Client: Which surface of the target does the binder cover? The target is a putative DNA-binding helix-turn-helix protein from a viral metagenome, and the binder is an 84-residue minibinder.

Target: MLMELLDRIKTAQEVHGWSDGEFAQQLGLSQSVLSRIKRGLRPLDNVRFLRAVAQAMPELRWHIAEYVIGGNGEHAEIRH

Starting binder: PFYAYLDPRVRDLILEFDEDLLRILDRFAAGSPGSADDYEYMSPAEWARMARAMRRAFRRFLRRVRRRNRGAAAEDEEEEEEDD

Predicted complex (target, then binder):
């Protein structure tokens, strides 16, 4: 796995053909929150976000699991 | 879904694991306050608990795949497939 989860999420959005508005709708997020996540301004390691992605993009579930298990959460250690 | 074109045994194992992953995320999301727009982070301890649940699900999935593969080979040679 050479790609980070965020890159995979962006690629999956393109494959699904979703605009940012449509993607936000699929995730149950405001578009502003989604934009910040995609720009790297907010971390990915929110369980509600990961759950929303896992539901909207089943092809990413294994990558989400790898992210959680491998500790590739870029900001999980911030809580230490 | 693409799963419709797989061998039913493999498809069932993959689908079960996919459902386990979502169920784990559902469980930990339900225990987390706020909404997806209220972007709150889990404590390291809660994250570790979620990671352990996912590891258990993945190990269970791998055991089932190995048993299926061993069972398929054993059907031709009549080897025991279980750990007893």
């Amino acid at each position: 796995m050479l790609m980070e989860l965020l890159d995979r999420i962006k690629t999956a959005q393109e494959v699904h053909g979703w605009s940012d508005g449509e993607f936000a709708q699929q995730l149950g997020l405001s578009q502003s929150v989604l934009s910040r996540i995609k720009r790297g301004l907010r971390p990915l390691d929110n369980v509600r976000f990961l759950r929303a992605v896992a539901q909207a993009m089943p092809e990413l579930r294994w990558h989400i699991a790898e992210y959680v298990i491998g500790g590739n959460g870029e900001h999980a250690e911030i809580r230490h | 879904p693409f799963y419709a074109y797989l061998d039913p045994r493999v498809r069932d194992l993959i689908l079960e694991f996919d459902e386990d992953l979502l169920r784990i995320l559902d469980r930990f999301a339900a225990g987390s306050p706020g909404s997806a727009d209220d972007y709150e982070y889990m404590s390291p301890a809660e994250w570790a608990r979620m990671a352990r649940a996912m590891r258990r699900a993945f190990r269970r999935f791998l055991r089932r795949v190995r048993r299926r593969n061993r069972g398929a080979a054993a059907e031709d040679e009549e080897e025991e497939e279980e750990d007893d």

Consultant: It covers a largely hydrophobic helical surface, including target Val47, Leu50, Trp62, Ala65 and Val68, bordered by Arg48, Arg51 and Arg61. Two binder helices lie against it, while their connecting loop reaches target Leu29 and the stretch from Arg42 to Asn46. All structures and effects of edits here are inferred from computation, not measured.

Client: What happens with p.Leu25Val, p.Tyr41Met and p.Ser43Pro in the binder?

Consultant: That is a predicted loss, so the start remains the running best. Binder Val25 still meets target Leu50 and Arg51, but Met41 only grazes target Asp45, where tyrosine lay against both Pro43 and Asp45. Position 43 makes no lasting contact. Losing the ring or shortening the leucine could be responsible.

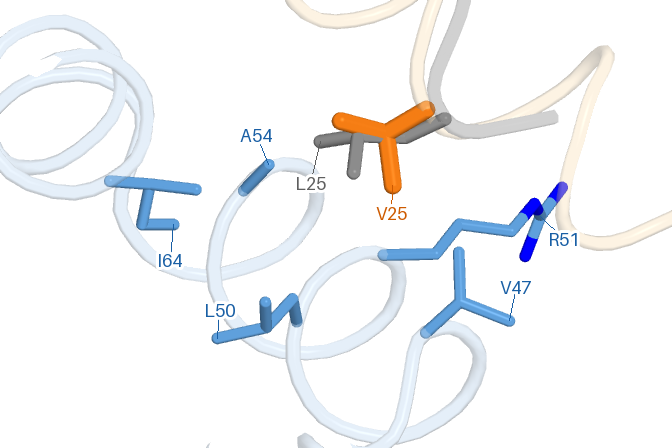
The edit p.Leu25Val beside target Leu50 and Arg51, with the old side chain gray, the new one orange and target residues blue. In every panel, a dashed line is a polar contact in that particular model; the discussion ignores those that don't recur across predictions.

Client: And p.Phe17Tyr, p.Asp26Ser and p.Tyr41Asn?

Consultant: These are predicted to impair binding severely, leaving the binder's placement uncertain. Previously, binder Phe17 rested on target Trp62, Asp26 formed a salt bridge with target Arg51, and Tyr41 covered target Pro43 and Asp45. Serine lacks the charge for that bridge, though any of these edits might contribute.

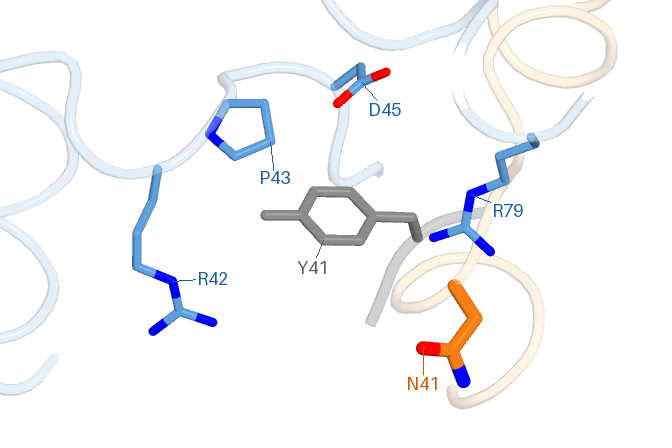
The edit p.Tyr41Asn, overlaid on the earlier pose, near target Pro43 and Asp45.

Client: What about p.Asp26Glu, p.Ser32Ala and p.Ala51Val?

Consultant: Predicted binding hardly moves. Binder Glu26 keeps the charge and the bridge to target Arg51. Ala32 still hydrogen-bonds to target Arg48, since that bond uses the binder's backbone, and Val51 meets target Val68 as alanine did. The start is retained.

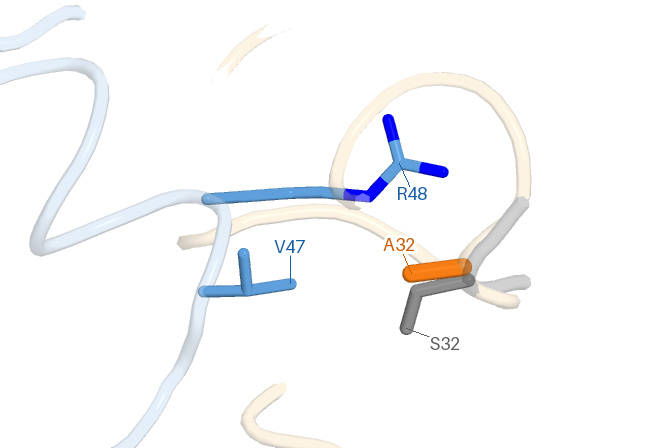
The edit p.Ser32Ala near target Val47 and Arg48.

Client: Suppose p.Ser32Ala comes with p.Ala51Arg?

Consultant: The prediction is essentially level. Binder Ala32 preserves its backbone bond. The long binder Arg51 keeps contact with target Val68 and adds a hydrogen bond to its backbone, contact with Ile69 and a salt bridge to Glu74. Why these additions bring no benefit is unclear.

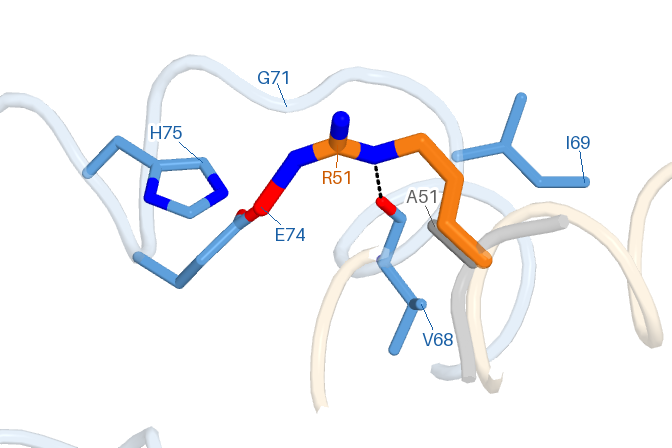
The edit p.Ala51Arg with target Val68, Ile69 and Glu74.

Client: How do p.Met50Leu and p.Leu62Val fare?

Consultant: They leave predicted binding about where it was. Binder Met50 spanned target Val47 and Val68, whereas leucine, still hydrophobic but shorter, reaches only Val68. Binder position 62 has no persistent contact with either side chain.

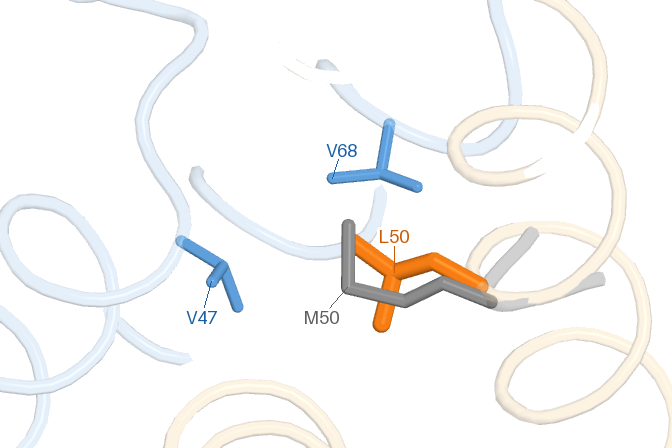
The edit p.Met50Leu with target Val47 and Val68.

Client: What do p.Glu40Ile and p.Tyr41Pro do?

Consultant: There is no appreciable predicted change. Binder Ile40 retains the backbone hydrogen bond to target Asn46. Pro41 gives up tyrosine's packing against target Pro43 and Asp45, but binder Met42 gains a backbone bond to Asp45, which may compensate. The ring at 41 therefore seems dispensable in this setting.

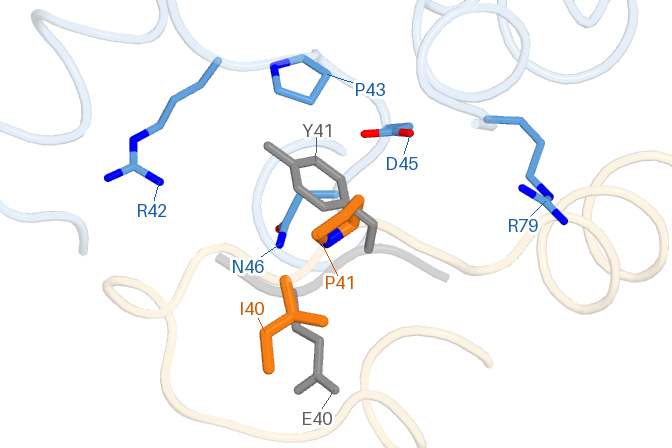
The edits p.Tyr41Pro and p.Glu40Ile near target Pro43, Asp45 and Asn46.

Client: And p.Ser32Asn with p.Pro44Ser?

Consultant: Neither a gain nor a loss is predicted. Binder Asn32 keeps the backbone bond to target Arg48 and adds contact with Val47. Binder position 44 has no regular partner on the target, before or after.

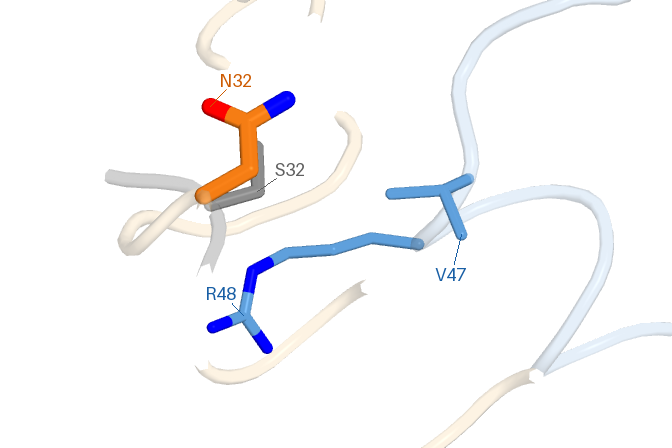
The edit p.Ser32Asn beside target Val47 and Arg48.

Client: What follows from p.Glu40Lys and p.Met42Asp?

Consultant: Modelled binding stays much the same. Reversing the charge at binder position 40 spares its backbone bond to target Asn46. Asp42 largely loses methionine's hydrophobic contact with target Val47, while binder Phe58 comes against target Trp62, possibly offsetting that.

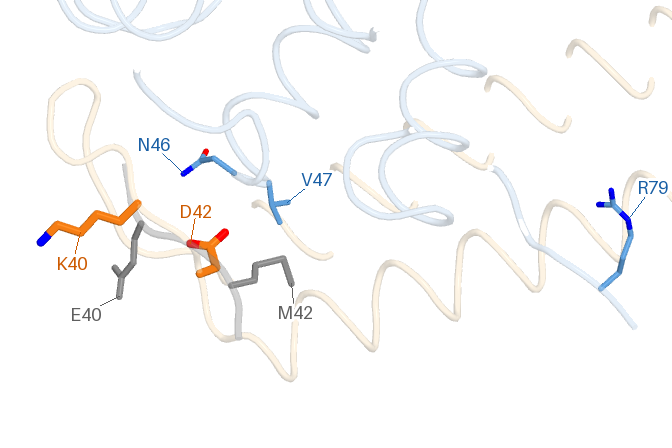
The edits p.Met42Asp and p.Glu40Lys near target Asn46 and Val47.

Client: How about p.Phe17Leu and p.Ala29Gln?

Consultant: The predicted effect is negligible, and the start is still the running best. Binder Leu17 takes over the contact with target Trp62. Gln29 lies against target Arg48 and Arg51, but loses alanine's Val47 contact and backbone bond to Arg48. Binder Phe58 newly meets target Trp62, Ala65 and Ile69, perhaps balancing the exchange.

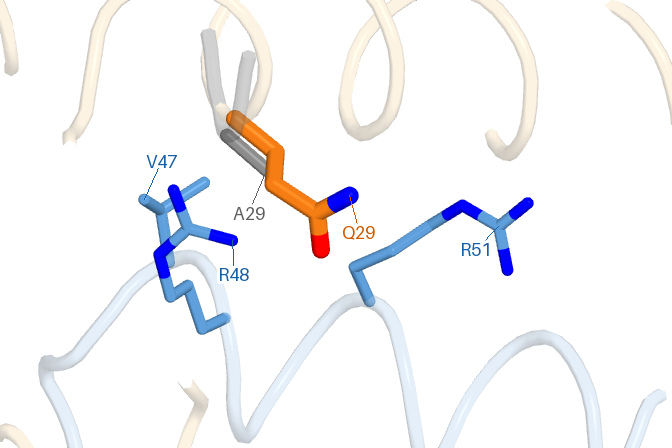
The edit p.Ala29Gln among target Val47, Arg48 and Arg51.

Client: What about p.Ser32Ala with p.Asp38Ser?

Consultant: This pair brings a predicted gain and becomes the running best, so both edits carry forward. Binder Ala32 holds the same backbone bond to target Arg48, and Ser38 brushes target Arg42, where aspartate had no stable contact. Such small differences do not explain the gain. Ala32 has appeared without benefit before, which hints at Ser38, but no design isolates it.

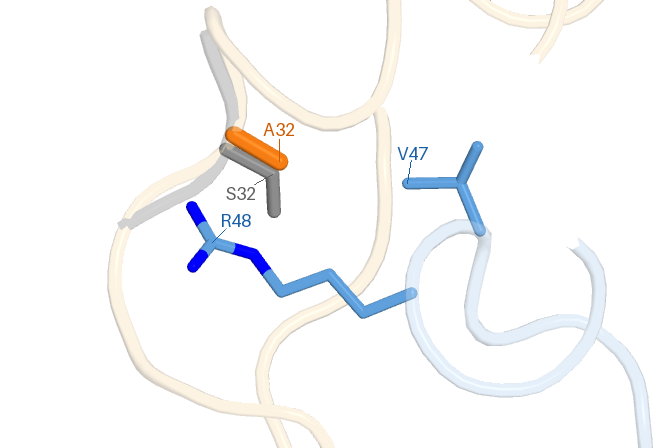
The edit p.Ser32Ala next to target Val47 and Arg48.

Client: From there, what do p.Asp18Ser and p.Tyr39Gly give?

Consultant: Predicted binding matches the running best fairly closely, and neither edit is kept. Binder Ser18 hydrogen-bonds to target Arg61, where aspartate bonded to Trp62. Gly39 loses most of tyrosine's contact with target Arg42, but binder Asp37 gains a backbone bond to that arginine, which may make up for it.

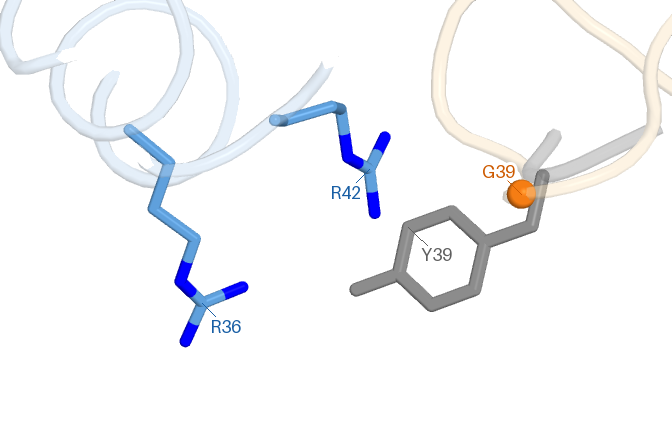
The edit p.Tyr39Gly near target Arg36 and Arg42.

Client: And p.Leu21Val, p.Leu22Met and p.Tyr41Pro?

Consultant: These come out roughly even in the prediction. The smaller binder Val21 keeps target Arg61 but lets go of Trp62 and Ala65, the latter now contacted by binder Phe17. Flexible Met22 preserves leucine's contacts with target Ala54, Gln55 and Arg61. Pro41 only skims target Asp45.

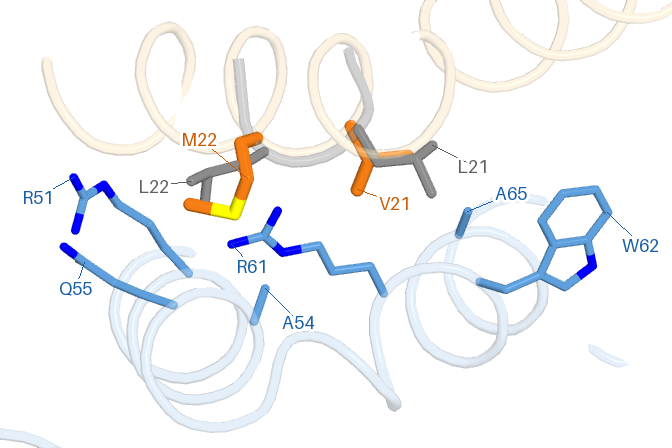
The edits p.Leu22Met and p.Leu21Val near target Ala54, Gln55, Arg61, Trp62 and Ala65.

Client: What happens with p.Leu22Trp, p.Ala29Leu and p.Gly34Gln?

Consultant: A large loss is predicted, with no dependable bound arrangement. Binder Leu22 sat against target Ala54, Gln55 and Arg61, where tryptophan may be too bulky. Ala29 and Gly34 both made backbone bonds to target Arg48, which larger residues could disturb. Since glutamine was tolerated at 29, size alone there is an incomplete explanation.

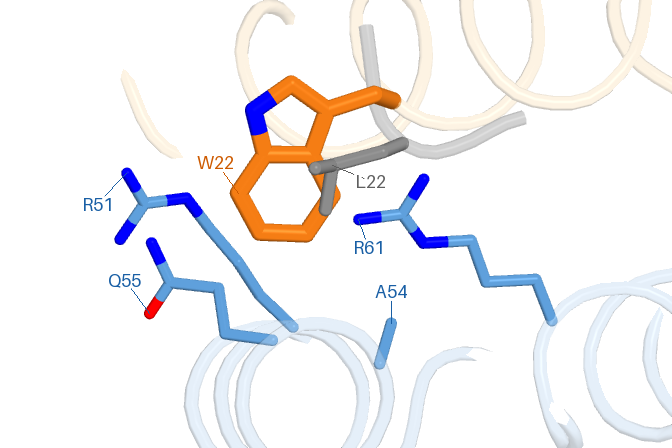
The edit p.Leu22Trp among target Arg51, Ala54, Gln55 and Arg61.

Client: How do p.Ala32Lys and p.Trp47Phe compare?

Consultant: They are predicted to impair binding. Binder Lys32 loses the backbone bond to target Arg48, perhaps through repulsion between positive charges. Phe47 keeps target Asp45 and Val68 and gains His75, but misses Leu50 and Tyr67, which tryptophan's broader ring reached. Either edit could account for the decline.

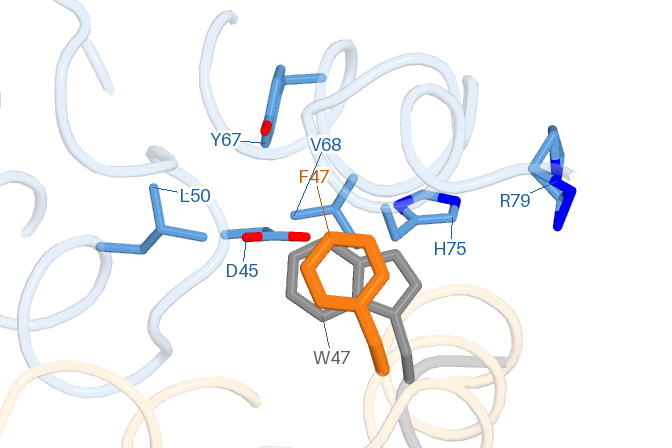
The edit p.Trp47Phe with target Asp45, Leu50, Tyr67, Val68 and His75.

Client: What of p.Phe28Ile, p.Ser35Tyr and p.Asp37Trp?

Consultant: Predicted binding falls sharply, and the complex cannot be modelled reliably. Binder Phe28 and Ser35 had only glancing contacts, but Asp37 nestled against target Leu29 and Val33 and hydrogen-bonded to the backbone of Ser30. Tryptophan probably cannot reproduce that fit, and the new aromatic rings may crowd the loop.

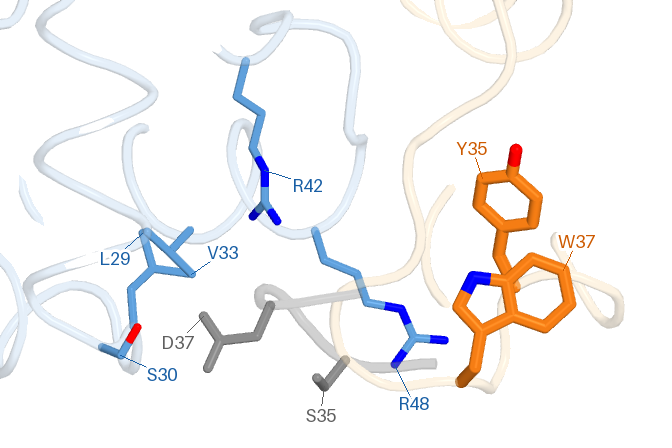
The edits p.Asp37Trp and p.Ser35Tyr, overlaid on the earlier pose, near target Leu29, Ser30, Val33 and Arg48.

Client: And p.Leu25Tyr with p.Ser38Ala?

Consultant: The result is a steep predicted loss, without a trustworthy placement. Binder Leu25 fitted against target Leu50, Arg51 and Ile64, a site that may not accommodate tyrosine's ring and hydroxyl. Ser38 only brushed target Arg42, but it arrived with the earlier gain, so its replacement may matter too.

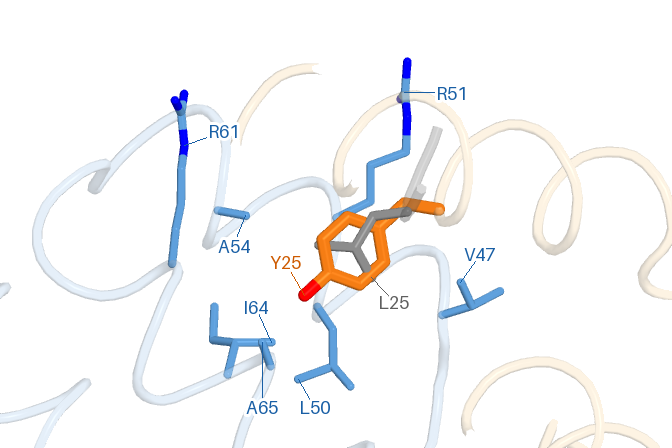
The edit p.Leu25Tyr among target Leu50, Arg51 and Ile64.

Client: What about p.Leu22Phe, p.Leu25Asp and p.Pro33Tyr?

Consultant: Together they are predicted to impair binding greatly, and the new contacts are too uncertain to describe. Binder Asp25 would put a charge against hydrophobic target Leu50 and Ile64, while Phe22 might crowd target Ala54. Binder Pro33 scarcely met target Arg48, though it may shape the loop.

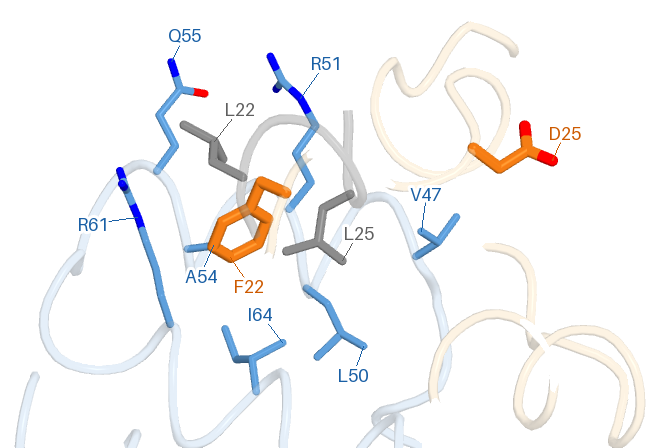
The edits p.Leu22Phe and p.Leu25Asp, overlaid on the earlier pose, near target Leu50, Ala54 and Ile64.

Client: How do p.Leu6Phe, p.Asp18Ser and p.Leu21Val fare?

Consultant: They are predicted to improve binding, and all join the running best. Binder Ser18 exchanges aspartate's bond to target Trp62 for side-chain and backbone bonds to Arg61. Val21 releases target Trp62 but keeps Arg61 and Ala65, and binder Phe17 gains Ala65. Position 6 has no lasting contact either way. The smaller side chains may let the helix settle better, but each appeared earlier without a gain, so no single edit earns the credit.

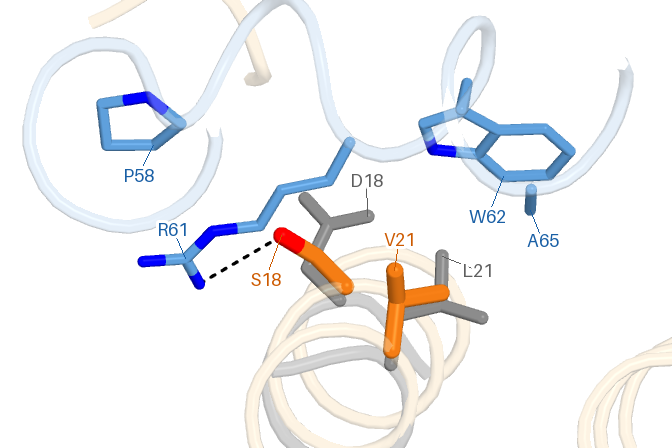
The edits p.Leu21Val and p.Asp18Ser near target Arg61, Trp62 and Ala65.

Client: Which design is best overall?

Consultant: That one, carrying p.Leu6Phe, p.Asp18Ser, p.Leu21Val, p.Ser32Ala and p.Asp38Ser. It shows a large predicted gain over the start, and its interface is modelled with confidence.

Its sequence is: PFYAYFDPRVRDLILEFSEDVLRILDRFAAGAPGSADSYEYMSPAEWARMARAMRRAFRRFLRRVRRRNRGAAAEDEEEEEEDD

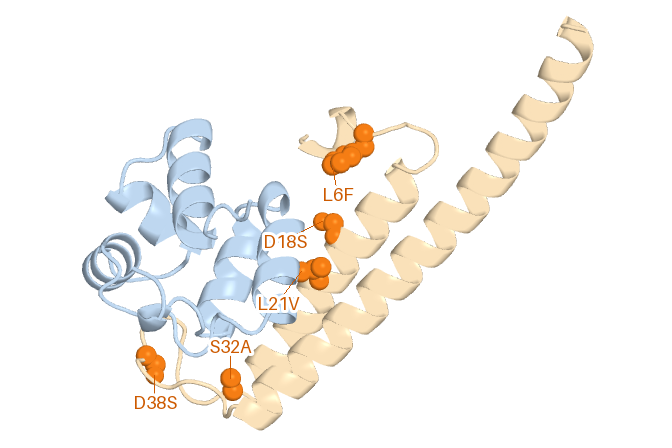
The whole final complex, with the target pale blue, the binder pale orange and side chains that differ from the start as orange spheres.

Client: So what does this target want from a binder?

Consultant: The predictions favor broad hydrophobic coverage with polar bonds to the bordering arginines, although grouped edits make each preference tentative.

On the binder's first helix, they favor leucine at 25 against target Leu50 and Ile64, leucine or methionine at 22 against Ala54, and a hydrophobic residue at 17 beside Trp62. Small Ser18 and Val21 suit target Arg61 and Ala65, and an acid at 26 pairs with target Arg51.

On the second helix, they favor binder Trp47 across target Leu50, Tyr67 and Val68, supported by hydrophobic Met50, Met54, Phe58 and Phe61.

Around the loop, small binder residues at 29, 32 and 34 offer backbone bonds to target Arg48, Asp37 fits against target Ser30, and Ser38 accompanies a predicted gain. Binder positions 39 to 42 look more forgiving.

The edits to avoid are those found in designs with predicted losses, chiefly aromatics at binder positions 22, 25, 35 and 37, any replacement tried for Leu25, removal of the acid at 26, lysine at 32 and a smaller ring at 47.